# Mutating a minibinder against RuvC

The binder covered a patch of the crossover junction endodeoxyribonuclease RuvC from Acidobacterium capsulatum where helices flank a glycine-rich loop. This surface offered exposed backbone, a loop tyrosine, and a hydrophobic methionine and phenylalanine beside an arginine.

Target sequence: MRIFGIDCGSEITGYGIVECPDGTPRSGQPDLRLIAFGGIRPAKKLTLAERLAFVHRELLTQLAAHQPDLVAVEEVFYSVNAKSALKLGHVRGVALLAAATAGLPIAEYAPLTIKSTVTGYGLAQKEQVQFMVARLLHMPEPPEPADAADALAIAICHIHHAQTIQAQQSR

Starting 81-residue binder: PPLMETLEEFVEFLEETVDELIREHPEELSPEQQIKARNRRIAAAEDPEFARHVFEHYRAGKLSPEEKALLRALERQYLRR

Folding the sequences together gives this model.
């Protein structure tokens, strides 16, 4: 399975593509393969509508290039202020639209779920999540920009979730 | 009192016990808990800052209920030896 993770941000939208081979791993851990990652940073001079169009076009380009099976996104966290929530909502709507336009199913994960799944510890810090992304994907350093590392974490979280469902059905 | 008294004991405990528990008593952990336990073992073995952070919370009794439940299952496996 190939999973396209998206980390929606007001200034940078991260994306990351992770693949997991078919079958049950011998160690009980998924064999994760890094496919691609990056950050989408619209120019500051663009209007809101122009920035959203840029993000949408770039996401469609990456979806077409990598042909994933599913798009994974982070759920909105309710403690953000109203202004920040609206800006994230705009970008998140664009990400959902890109996935739907590509005909792809969408999965959503809470921030705490992503963090606790990837590190095994719900109180882990962002740097520890990014470290684990590098470890699980066999990278010498955490990916940059950090938004791309966060997008990869979302994709890994989905792969782990999909494997828990498969393990329950095979038992 | 906590079963593991030093950081070295705690890391060694994770390294020795996680895969053993999952192999011998998979029913004690949900599939989701099994993945989390393995990722915690990897993180603790490869990141000394993470290992120390988790160990300090373990020693202080500051782990969440879910984290305590996972740790108790690992402690039960360790004591079965």
């Amino acid at each position: 399975m190939r999973i396209f993770g998206i980390d929606c941000g007001s200034e940078i939208t991260g994306y990351g593509i992770v693949e997991c081979p078919d079958g049950t791993p011998r160690s009980g851990q998924p064999d994760l393969r890094l496919i691609a990652f990056g950050g989408i940073r619209p120019a500051k001079k663009l209007t809101l509508a122009e920035r959203l169009a840029f993000v949408h076009r770039e996401l469609l380009t990456q979806l077409a290039a990598h042909q994933p099976d599913l798009v994974a996104v982070e759920e909105v966290f309710y403690s953000v202020n109203a202004k920040s929530a609206l800006k994230l909502g705009h970008v998140r709507g664009v990400a959902l639209l890109a996935a739907a336009t590509a005909g792809l199913p969408i999965a959503e994960y809470a921030p705490l779920t992503i963090k606790s799944t990837v590190t095994g510890y719900g109180l882990a810090q962002k740097e520890q999540v990014q470290f684990m992304v590098a470890r699980l994907l066999h990278m010498p350093e955490p990916p940059e920009p950090a938004d791309a590392a966060d997008a990869l974490a979302i994709a890994i979280c989905h792969i782990h979730h999909a494997q828990t469902i498969q393990a329950q059905q095979s038992r | 009192p906590p079963l593991m008294e030093t950081l070295e004991e705690f890391v060694e405990f994770l390294e020795e016990t996680v895969d053993e528990l999952i192999r011998e008593h998979p029913e004690e952990l949900s599939p989701e808990q099994q993945i989390k336990a393995r990722n915690r073992r990897i993180a603790a073995a490869e990141d000394p800052e993470f290992a120390r952070h988790v160990f300090e919370h373990y020693r202080a009794g500051k782990l969440s209920p879910e984290e305590k439940a996972l740790l108790r299952a690992l402690e039960r496996q360790y004591l079965r030896r």

All structures and outcomes here were computed, so experiments might show something different. Each variant was built on and compared with the reference, meaning the best design so far, initially the starting binder.

## Ile35Thr, Asn39Gln and Glu46Asp

If Ile35Thr, Asn39Gln and Glu46Asp were made, predicted binding was far worse. Originally, binder Ile35 touched target His160, Asn39 hydrogen-bonded to the target's Val118 and Thr117 backbone, and Glu46 formed a salt bridge with target Arg135. Even conservative changes in length may have misaligned these polar groups.

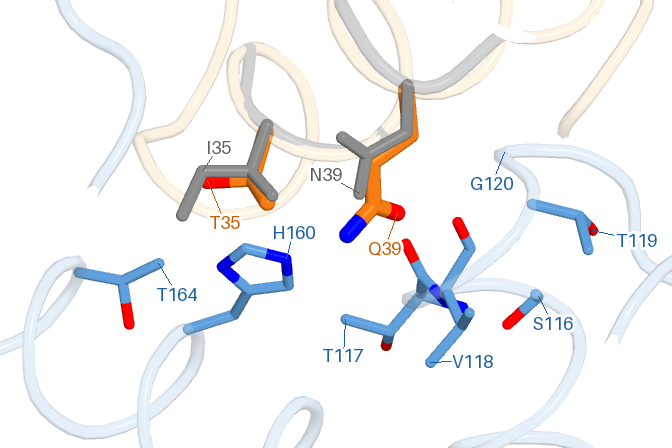
Asn39Gln and Ile35Thr overlaid on the reference pose, with old side chains gray, new ones orange, and target residues, including Thr117, Val118 and His160, blue. These views use one predicted model apiece and draw its polar contacts as dashes; a bond that most other predictions lack is treated as absent in the text.

## Asp47Glu and Phe50Gln

Asp47Glu with Phe50Gln probably left the binder holding much less tightly, according to the prediction. Binder Asp47 had touched target Phe131, while Phe50 lay against target Thr119, Tyr121 and Gln128, packing that a polar glutamine would plausibly struggle to replace.

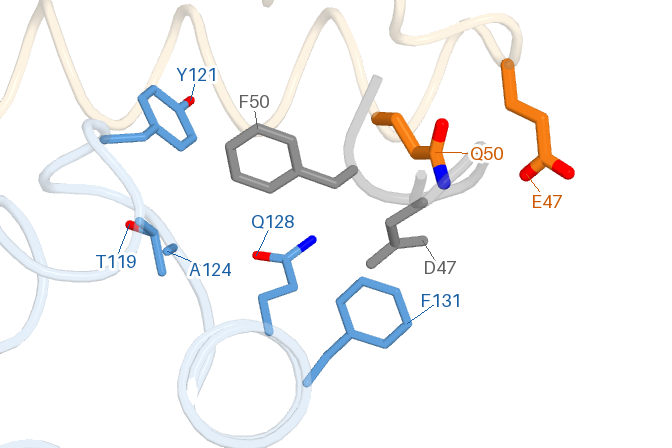
Phe50Gln and Asp47Glu overlaid on the reference pose, near target Tyr121, Gln128 and Phe131.

## Asn39Arg and Leu63Phe

For the Asn39Arg and Leu63Phe variant, modelled binding deteriorated. Binder Leu63 had only grazed target Tyr121, whereas Asn39 hydrogen-bonded to target backbone and His160. Arginine may have been too long, though no reliable bound structure emerged to confirm this.

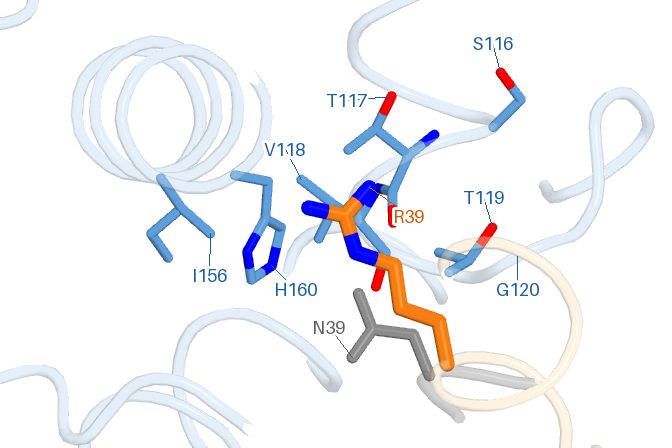
Asn39Arg overlaid on the reference pose, near target Thr117, Val118 and His160.

## Arg40Lys and Phe50Ala

The change was Arg40Lys plus Phe50Ala, and the predicted effect was a far looser hold. Binder Arg40 had hydrogen-bonded to the backbone of target Gly120. Lysine kept the charge with different geometry, while alanine removed the ring beside target Tyr121, possibly leaving a gap.

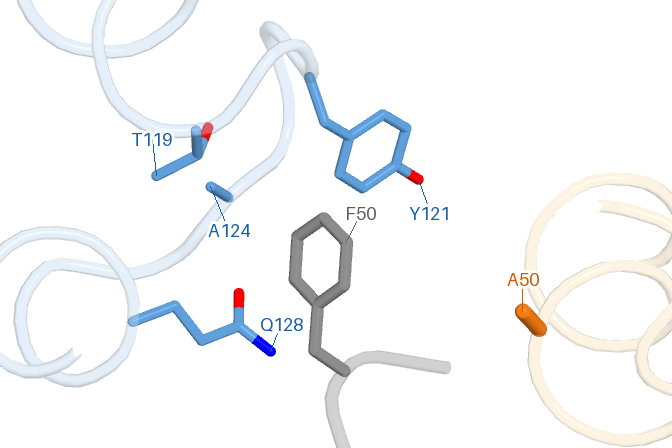
Phe50Ala overlaid on the reference pose, near target Thr119, Tyr121 and Gln128.

## Pro31His and Ala43Asn

Once Pro31His and Ala43Asn were introduced, expected binding weakened. Binder Pro31 had rested on target Thr164 and Ala167, and Ala43 on target Met132. Larger, polar replacements may have suited these compact contacts poorly.

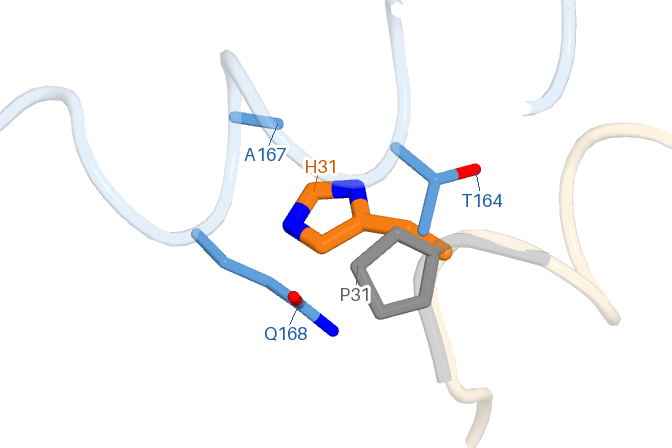
Pro31His beside target Thr164, Ala167 and Gln168.

## Arg38Trp, Ile42Leu and Glu46Met

Modelling Arg38Trp, Ile42Leu and Glu46Met suggested much poorer binding. Binder Arg38 had hydrogen-bonded to the backbone of target Gly28, and Ile42 touched target Met132. Methionine could not retain the salt bridge to target Arg135, but the bulky tryptophan may also have contributed.

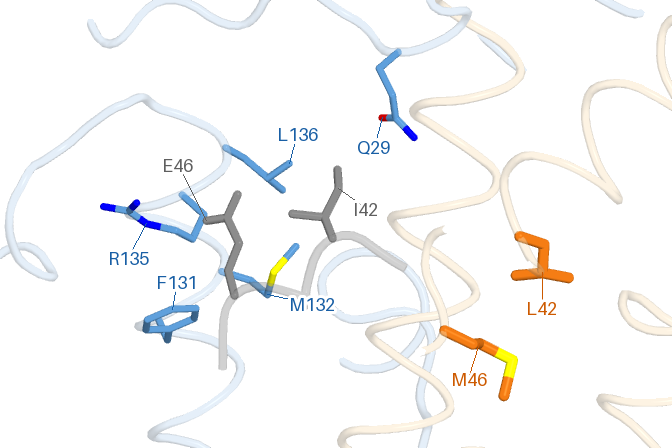
Glu46Met and Ile42Leu overlaid on the reference pose, near target Phe131, Met132 and Arg135.

## Ile35Thr and His57Asn

With Ile35Thr and His57Asn, the binder was predicted to bind worse. Threonine offered target His160 less hydrophobic surface, and asparagine may have been too short to keep histidine's hydrogen bond to target Tyr121.

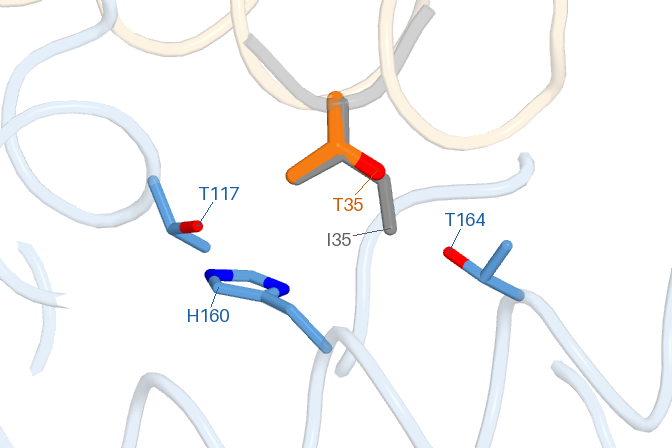
Ile35Thr beside target Thr117, His160 and Thr164.

## Leu7Asp, Asn39Arg and Asp47Gly

Leu7Asp, Asn39Arg and Asp47Gly left the binder with much lower computed affinity. Arginine again replaced the backbone-binding asparagine, and glycine removed the side chain touching target Phe131. Binder Leu7 had no lasting target contact, so any cost there may have involved folding.

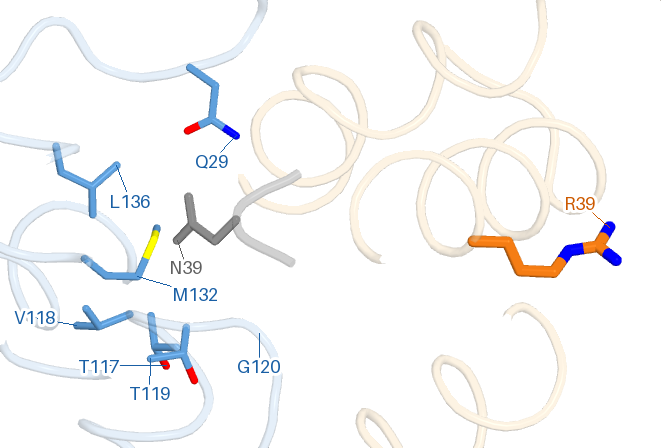
Asn39Arg overlaid on the reference pose, near target Thr117, Val118 and Met132.

## Lys36Ala, Arg40Lys and Phe50Ile

For the Lys36Ala, Arg40Lys and Phe50Ile variant, predicted binding deteriorated sharply. Binder Lys36 had lain along target Ser116, Thr117 and Gly120, a stretch alanine could hardly cover. Isoleucine kept position 50 hydrophobic but lacked a flat ring, and the individual costs could not be separated.

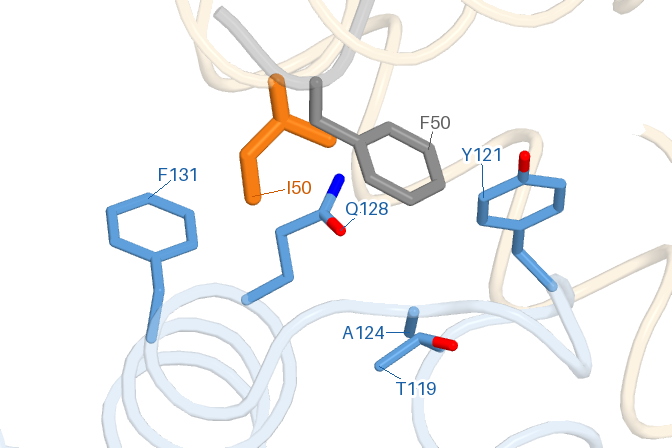
Phe50Ile beside target Thr119, Tyr121 and Gln128.

## Pro31Leu and Glu67Arg

The mutations were Pro31Leu and Glu67Arg, and the modelled hold was far looser. Binder Glu67 had touched target Tyr121 and hydrogen-bonded to the Gly122 backbone. Arginine replaced an acceptor with a donor, while leucine added bulk near target Thr164, and either could have hurt.

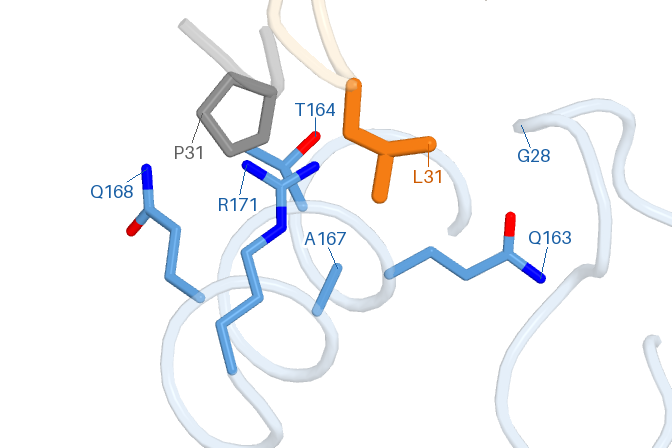
Pro31Leu beside target Thr164, Ala167 and Gln168.

## Ile35Ser and Asn39Tyr

Once Ile35Ser and Asn39Tyr were in place, the design became a much weaker predicted binder. Its placement was uncertain, but serine likely gave up packing against target His160, and tyrosine may have crowded the target backbone around Val118.

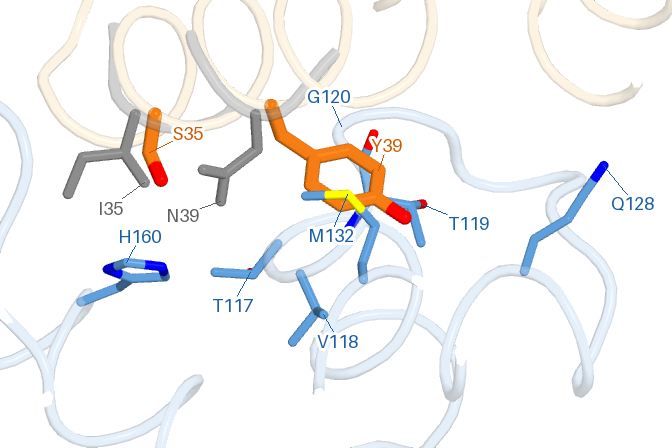
Asn39Tyr and Ile35Ser overlaid on the reference pose, near target Val118, Met132 and His160.

## Ala43Leu and His53Asp

Modelling Ala43Leu with His53Asp suggested far better binding. Where alanine had reached only target Met132, binder Leu43 also met Thr119 and Phe131. Binder Asp53 stayed against target Tyr121 and added a hydrogen bond to it.

Fuller hydrophobic packing and the new bond apparently outweighed the losses, as binder Asn39 no longer bonded to target His160 and binder Asp47 left target Phe131. This variant replaced the starting binder as the reference.

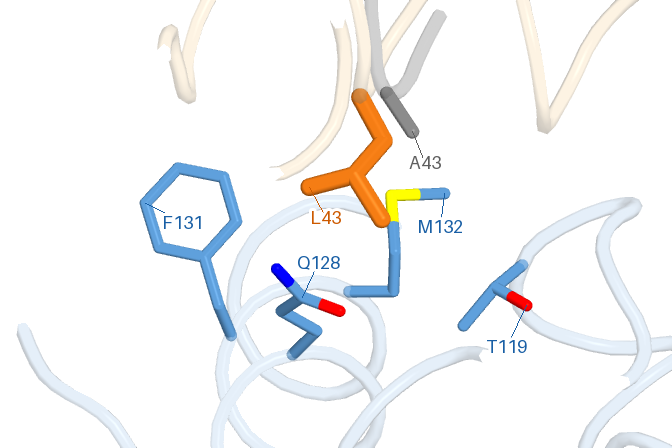
Ala43Leu beside target Thr119, Phe131 and Met132.

## Glu12Arg, His25Asn and Arg40Met

When Glu12Arg, His25Asn and Arg40Met were added, predicted binding was far better. Binder positions 12 and 25 made no persistent target contact before or after. Met40 lost arginine's hydrogen bond to target Gly120 but still lay against it, keeping a backbone-to-backbone bond with target Thr119.

Elsewhere, binder Phe50 gained contact with target Thr119, and binder Leu63 with target Tyr121. The loop may have seated more snugly, though the contacts did not reveal which mutation helped. All three were carried into the new reference.

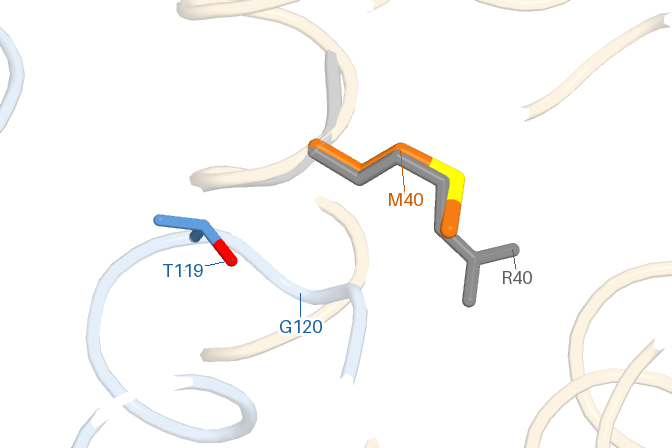
Arg40Met beside target Thr119 and Gly120.

## Glu32Arg, Asn39Trp and Glu49Val

Glu32Arg, Asn39Trp and Glu49Val were expected to leave the binder holding far less tightly. The binder's glutamates had only brushed target Thr164 and Gln128, whereas Asn39 nestled against target Val118, Thr119 and Met132. Tryptophan plausibly neither fitted there nor reproduced the backbone hydrogen bonds.

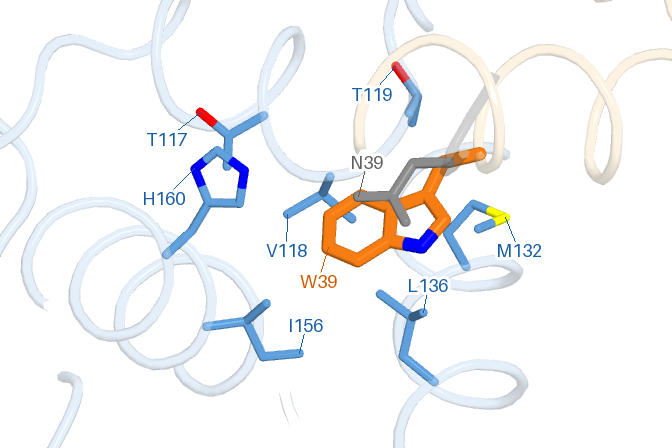
Asn39Trp beside target Val118, Thr119 and Met132.

## Arg38Met and Ile42Leu

For the Arg38Met and Ile42Leu variant, computed binding was about unchanged. Binder Met38 lost hydrogen bonds to the backbone of target Ser27 and Gly28 but still touched Gly28 and Gln29. Binder Leu42 kept target Met132 and reached Arg135, while binder Asn39 gained a hydrogen bond to target Gln29. Gains and losses seemingly balanced, and the reference stayed.

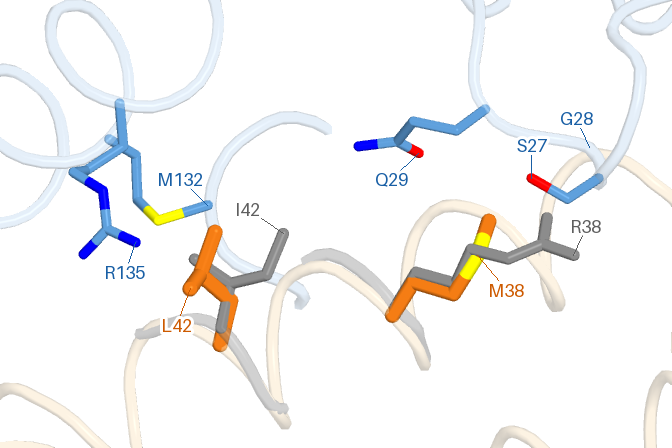
Arg38Met and Ile42Leu beside target Gly28, Gln29, Met132 and Arg135.

## Lys36Gln, Leu63Ile and Glu67Gln

The changes were Lys36Gln, Leu63Ile and Glu67Gln, and the predicted hold loosened. Binder Gln36 lost the hydrogen bond to target Ser116 and contact with Thr117. Binder Ile63 only skimmed target Tyr121, and Gln67 bonded to the target backbone at Gly120 instead of Gly122. A new backbone hydrogen bond between binder Asp53 and target Tyr121 apparently did not compensate.

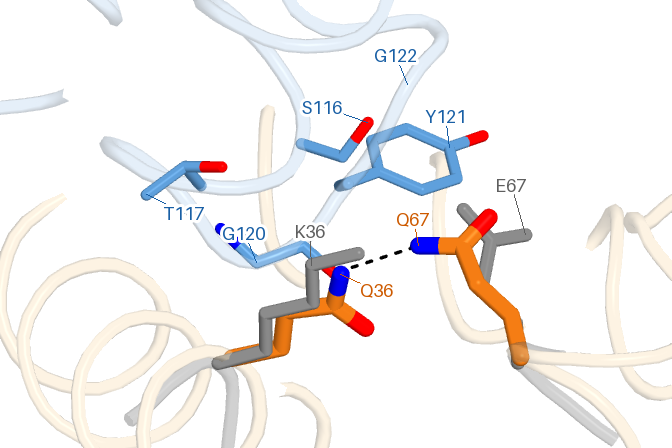
Lys36Gln and Glu67Gln beside target Ser116, Gly120, Tyr121 and Gly122.

## The final design and what this target wants

The best design combined Glu12Arg, His25Asn, Arg40Met, Ala43Leu and His53Asp, with a confidently modelled interface and far better predicted binding than the start.

Final sequence: PPLMETLEEFVRFLEETVDELIRENPEELSPEQQIKARNMRILAAEDPEFARDVFEHYRAGKLSPEEKALLRALERQYLRR

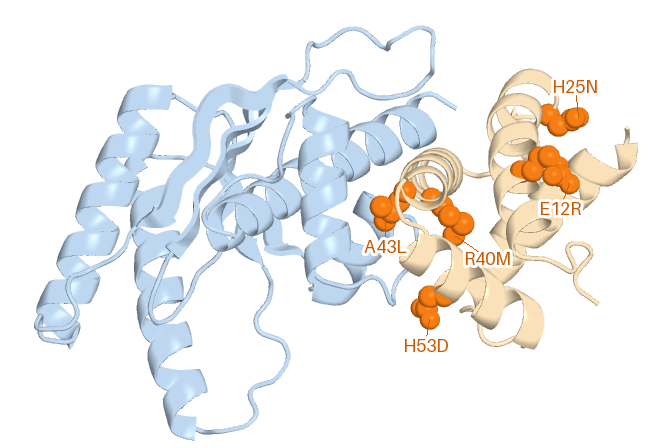
The final complex, with the target pale blue, the binder pale orange and mutated side chains as orange spheres.

On the binder's second helix, the predictions favored compact, polar Asn39 against target backbone, hydrophobic Leu43 against target Phe131 and Met132, and acidic Glu46 beside target Arg135. Binder Pro31, Ile35, Lys36 and Met40 supplied further packing, while methionine at 38 and leucine at 42 were tolerated together. Around target Tyr121, they favored the binder's aromatic Phe50, hydrophobic Leu63, and hydrogen-bonding Asp53, His57 and Glu67.

Because mutations came in groups, each preference remained an inference. The predictions consistently disfavored variants that enlarged binder Asn39, removed the Phe50 ring, made Ile35 polar, or replaced Pro31, Lys36, Glu46 or Glu67.